The starting design is a minibinder of 69 residues in four helices, set against a bacterial HNH nuclease domain-containing protein.

Target sequence: MEPTENWLPVVGYEGWYEVSDLGRVRSVSREVRTGVGTRHMQGRVLRPFTRADGRYSVTLSRDDERRTRLVHRMVLEAFVGPQPTGAECCHHDGDPTNNRLTNLRWDTHTGNEADKRRHGTHPSSAKTHCKRGHQLVEPNLKPAQFAKGKRSCLACSREYGLAVSQGRPFDPELADERYRALGF

Starting binder: RELTEEELFYELQDAMHANQAAFRAQMAEWAREMGYESDDEDEQLDEFIELVMEDPEIALGLMRRLAAQ

The binder's helix 1 lies along target strands and loops rich in arginine, including Arg30, Arg39, Arg44 and Arg66. Its acidic helix 3 reaches target Arg51 and Lys142, while helices 2, 3 and 4 all touch the target helix bearing Tyr160 and Val164. Every structure and binding change here is computed, reflecting how a model rates each variant's interface, and none is measured.

## Mutant 1: D14E

The binder is changed by D14E, and the predicted result is no net effect on binding. In helix 1, Asp14 forms a salt bridge with target Arg44, whereas the longer Glu14 pairs with target Arg47. One ion pair apparently substitutes for the other, and the starting design stays the best so far.

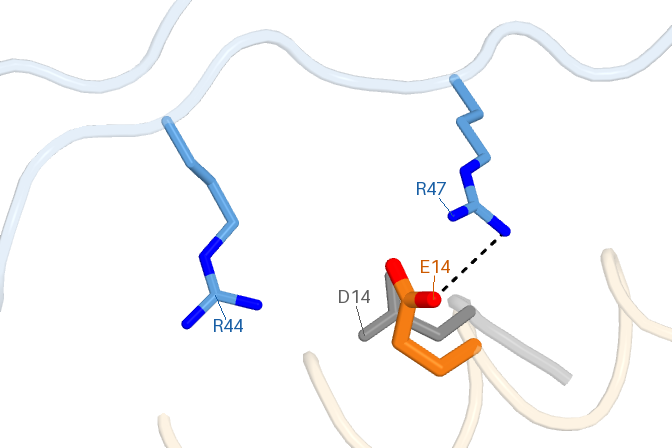
D14E beside target Arg44 and Arg47, with the old side chain gray, the new one orange and target residues blue. Throughout, dashed lines are the polar contacts of just the one model drawn; only those that persist from model to model count as bonds in the text.

## Mutant 2: E47K

If E47K is engineered into this binder, the target is expected to find it an unchanged partner. Glu47, in helix 3, packs against target Lys142 and Gln145 and forms a salt bridge with the lysine. Lys47 retains only a backbone hydrogen bond to Lys142, which suggests that the side-chain contacts add little. Glu47 stays.

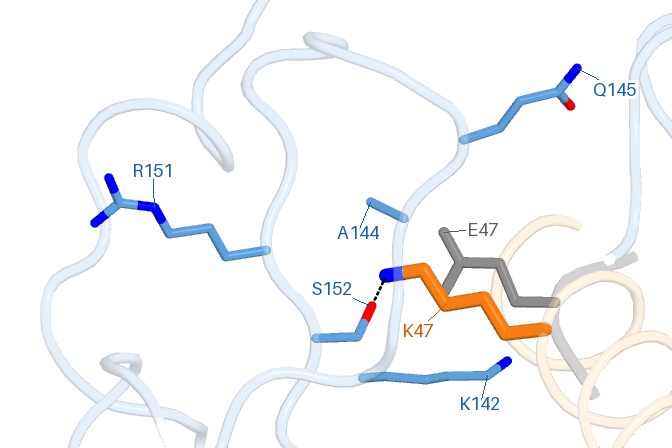
E47K with target Lys142, Ala144 and Gln145 among the residues drawn.

## Mutant 3: E7W

Think of E7W as neutral for predicted binding. Glu7, in helix 1, rests against target Arg39 and Met41 and pairs with the arginine's charge. Tryptophan, for all its surface, finds no lasting contact. A new salt bridge from binder Glu47 to target Lys150 may compensate. The mutation is not kept.

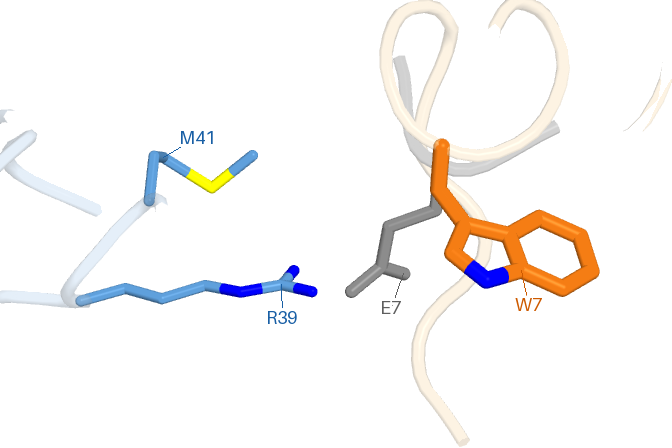
E7W near target Arg39 and Met41.

## Mutant 4: E7L

With E7L, computed binding stays about level. Leucine only grazes target Arg39 and Met41 and cannot form the salt bridge that Glu7 makes. A nearby methionine evidently does not make this a rewarding hydrophobic site, and Glu7 remains.

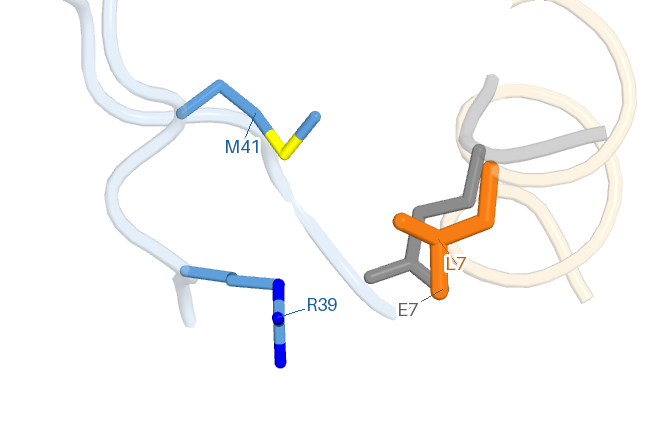
E7L near target Arg39 and Met41.

## Mutant 5: Q20E

Given Q20E, the target should find the binder much the same partner, the model predicts. Gln20, in helix 2, hydrogen-bonds to the backbone of target Pro48 and Thr50 and lies against Phe49. Glutamate lacks the amide's hydrogen-bond donor and makes only glancing contact. The contacts do not explain why this loss costs so little. Gln20 stays.

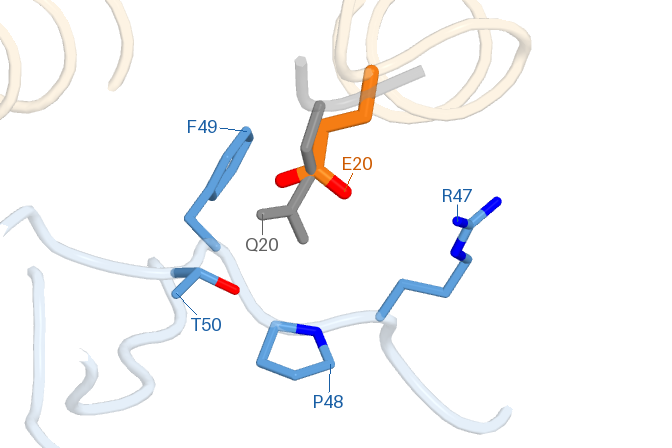
Q20E with target Arg47, Pro48, Phe49 and Thr50.

## Mutant 6: F9A and Y36M

Think of F9A with Y36M as a neutral pair in the prediction. Phe9, in helix 1, covers target Thr59, Ser61 and Arg66, which the small alanine no longer reaches. In the binder's loop after helix 2, Met36 takes over Tyr36's contact with target Tyr160. The two effects cannot be separated, and neither mutation is kept.

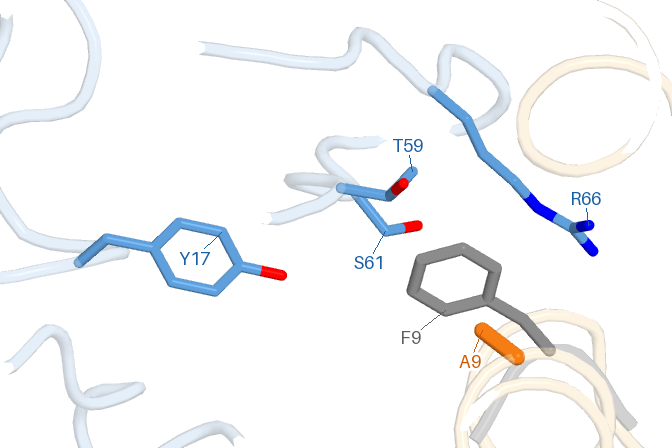
F9A with target Tyr17, Thr59, Ser61 and Arg66.

## Mutant 7: Q13S and R65N

The binder is changed by Q13S and R65N, with no net effect on modelled binding. Gln13 in helix 1 and Arg65 in helix 4 hydrogen-bond to the target backbone at Thr59 and Val164, respectively. Both shorter replacements lose touch with the target, though new backbone hydrogen bonds elsewhere may offset this. Both are set aside.

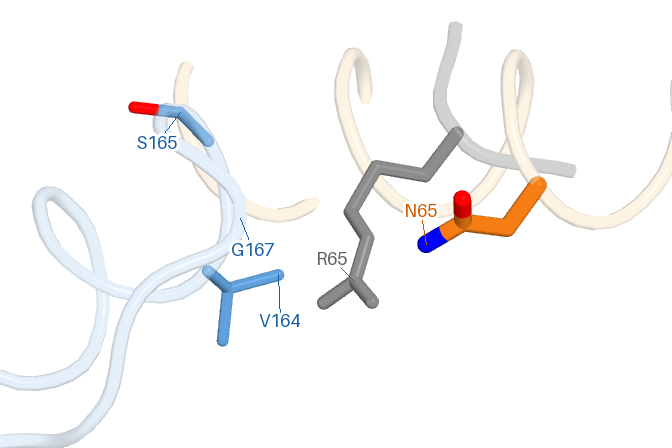
R65N near target Val164, Ser165 and Gly167.

## Mutant 8: R24F

If R24F is introduced, the target is predicted to hold the binder about as well. Arg24, in helix 2, leans on target Phe49. Phenylalanine could in principle stack there, but it settles into no stable contact. Meanwhile binder Asp46 and Glu50 gain salt bridges to target Arg51 and Lys148, perhaps balancing the loss. Arg24 stays.

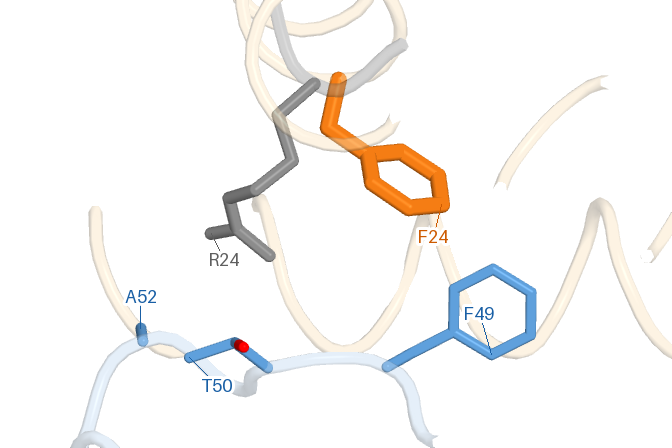
R24F near target Phe49, Thr50 and Ala52.

## Mutant 9: F48I

Count F48I as neutral for expected binding. Phe48, in helix 3, packs against target Gly161 and Val164. Ile48 meets Tyr160 instead, while binder Met27 moves into contact with Val164. The hydrophobic contacts seem simply to be redistributed, and Phe48 is retained.

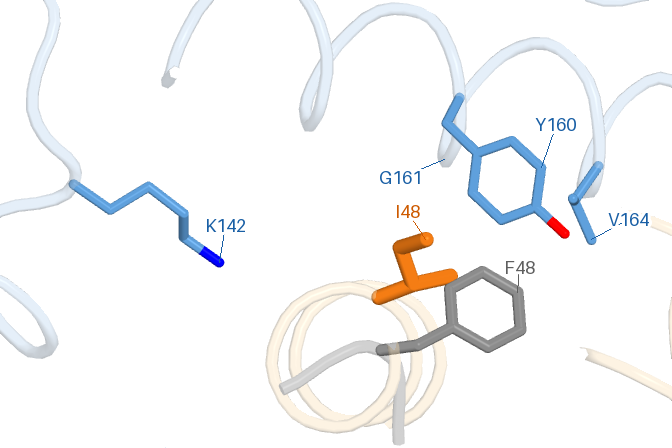
F48I with target Lys142, Tyr160, Gly161 and Val164.

## Mutant 10: E7N

The mutation E7N leaves predicted binding essentially where it was. The short, uncharged asparagine gives up Glu7's contacts with target Arg39 and Met41. Aromatic, aliphatic and polar replacements have now fared alike, suggesting that position 7 contributes little. The starting design is still the best so far.

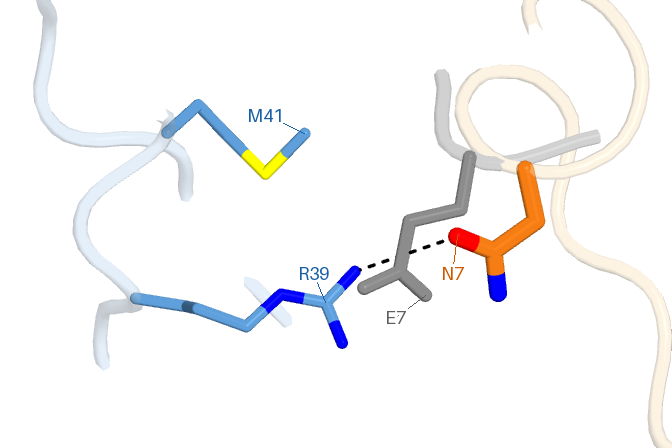
E7N near target Arg39 and Met41.

## Mutant 11: E5Q and H17V

If E5Q and H17V are engineered in, the target is predicted to find the binder a tighter partner. Both lie in helix 1. Gln5 removes a negative charge close to target Asp64, although Glu5's backbone hydrogen bond to Arg66 fades. Val17 trades His17's hydrogen bond to the target Arg47 backbone for broader packing across Arg47, Pro48 and Phe49. Less repulsion, better nonpolar contact, or both could be responsible. This becomes the best design so far.

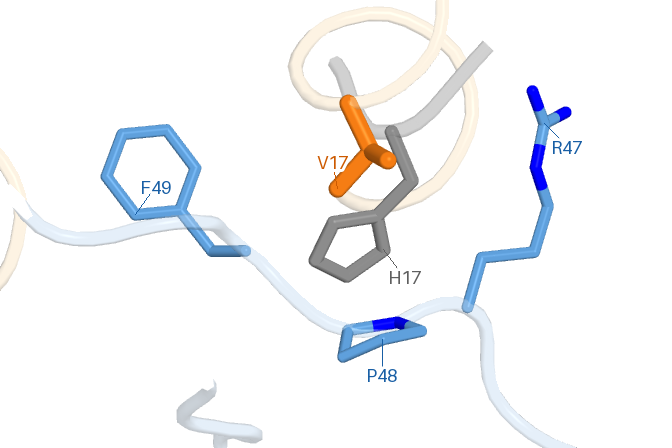
H17V with target Arg47, Pro48 and Phe49.

## Mutant 12: Q26M

Think of Q26M as an upgrade to predicted binding. Neither glutamine nor methionine at this helix 2 position touches the target consistently, so direct contacts do not explain the gain. Elsewhere, binder Gln20 regains its hydrogen bond to the target Pro48 backbone, and Arg24 returns to target Phe49. Methionine may act indirectly by settling the helix. It is carried forward with Gln5 and Val17.

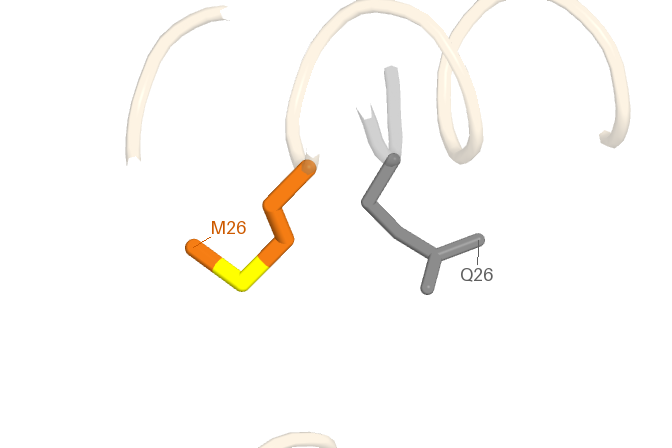
Q26M, with no target residue close enough to be drawn.

## Mutant 13: Q5I and E37I

The binder is changed by Q5I and E37I, and what follows is a large predicted impairment. In the best design so far, Gln5 and the loop residue Glu37 make backbone hydrogen bonds to target Arg66 and Tyr160, respectively. The mutant cannot be placed reliably, so its contacts are unknown. Branched, nonpolar isoleucine may disturb the local backbone at either site, but neither can be singled out. Both mutations are dropped.

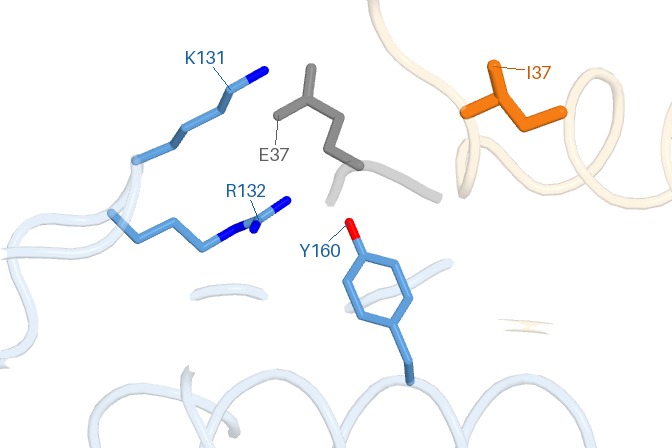
E37I near target Lys131, Arg132 and Tyr160, with the mutant laid onto the earlier design's pose.

## Mutant 14: M34Q and L51H

With M34Q and L51H, the target is expected to find the binder a looser partner. Met34, in helix 2, packs against target Ala163 and Val164, whereas Gln34 meets Pro169. Leu51, in helix 3, covers target Tyr160 and Gly161, whereas His51 turns toward Lys142, Ser157 and Arg158. Both polar replacements leave a largely nonpolar patch, a plausible cause of the decline, though their shares are unknown. Neither is kept.

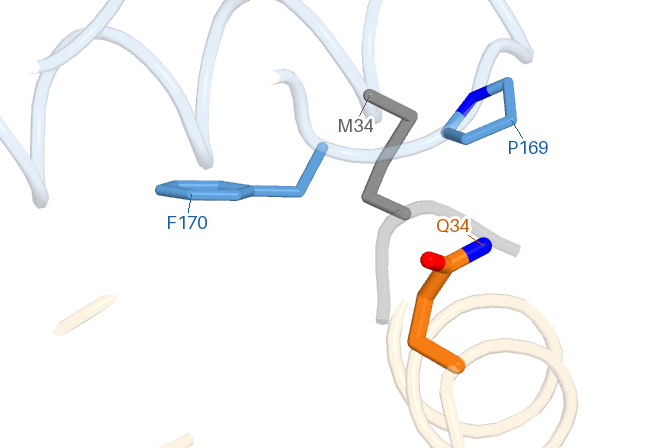
M34Q near target Pro169 and Phe170, with the old binder laid onto the new pose.

## Mutant 15: E6R and E43I

Think of E6R with E43I as neutral for computed binding. In helix 1, Glu6 pairs with target Arg30 and hydrogen-bonds to Ser61, while Arg6 brings a like charge near Arg30 and rests on Met41. In helix 3, Ile43 gives up Glu43's salt bridges to target Arg51 and Lys150, but also its proximity to the negative Asp53. The binder shifts, and its helix 2 gains backbone hydrogen bonds to target Lys131 and Arg132, possibly offsetting the losses. The pair is set aside.

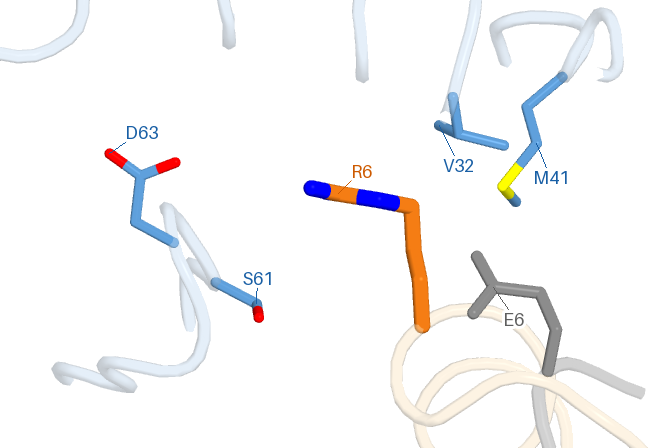
E6R with target Val32, Met41, Ser61 and Asp63, the old binder laid onto the new pose.

## Mutant 16: G35D

The binder is changed by G35D, and what follows is a large enhancement of predicted binding. Gly35, in the loop after helix 2, only brushes target Tyr160. Asp35 forms a salt bridge and a backbone hydrogen bond with target Lys127 and packs against Lys131. A carboxylate suits this basic loop and may anchor the binder there. The pose also shifts, with binder Trp30 and Met34 leaving target Val164 and Met26 now hydrogen-bonding through its backbone to Tyr160, so the gain probably extends beyond one ion pair. The mutation is kept.

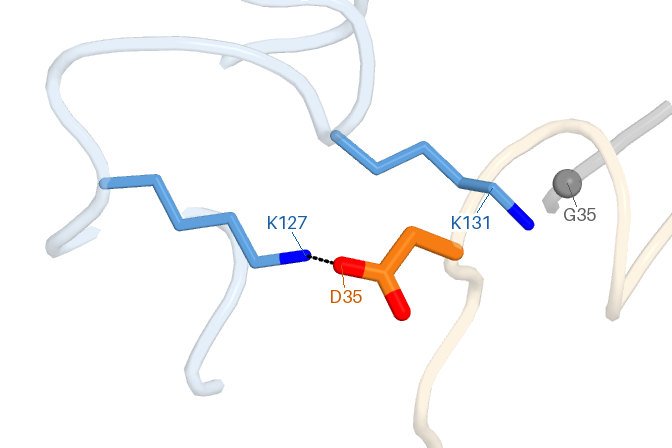
G35D with target Lys127 and Lys131, the old binder laid onto the new pose.

## What this target wants

The best design overall carries E5Q, H17V, Q26M and G35D. Its modelled interface is confident, and its predicted binding is far better than the starting design's.

Final binder: RELTQEELFYELQDAMVANQAAFRAMMAEWAREMDYESDDEDEQLDEFIELVMEDPEIALGLMRRLAAQ

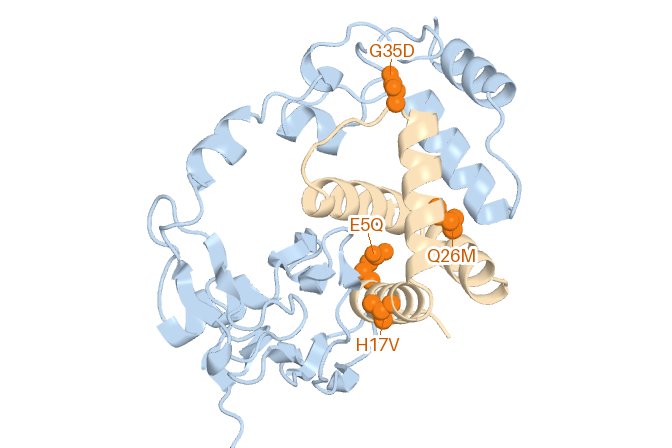
The final complex, with the target pale blue, the binder pale orange and side chains that differ from the start as orange spheres.

The predictions favor acidic side chains facing the target's basic loops, most clearly binder Asp35 at target Lys127. In the final pose, binder Glu33 also pairs with target Arg132, and the helix 3 acids meet target Arg51, Lys142, Lys148 and Lys150. Not every salt bridge matters equally, since binder positions 7 and 47 tolerate losing theirs in the starting pose.

They also favor nonpolar cover for the target helix bearing Tyr160 and Val164, supplied by binder Met26, Trp30, Met34, Phe48, Leu51 and Ile58. Met26 helps even before it makes contact. Along helix 1, the preferred combination is an uncharged Gln5 with a compact, nonpolar Val17 against target Arg47, although these were only tested together.

The combinations to avoid, by these predictions, are polar residues at binder positions 34 and 51, and isoleucines at positions 5 and 37.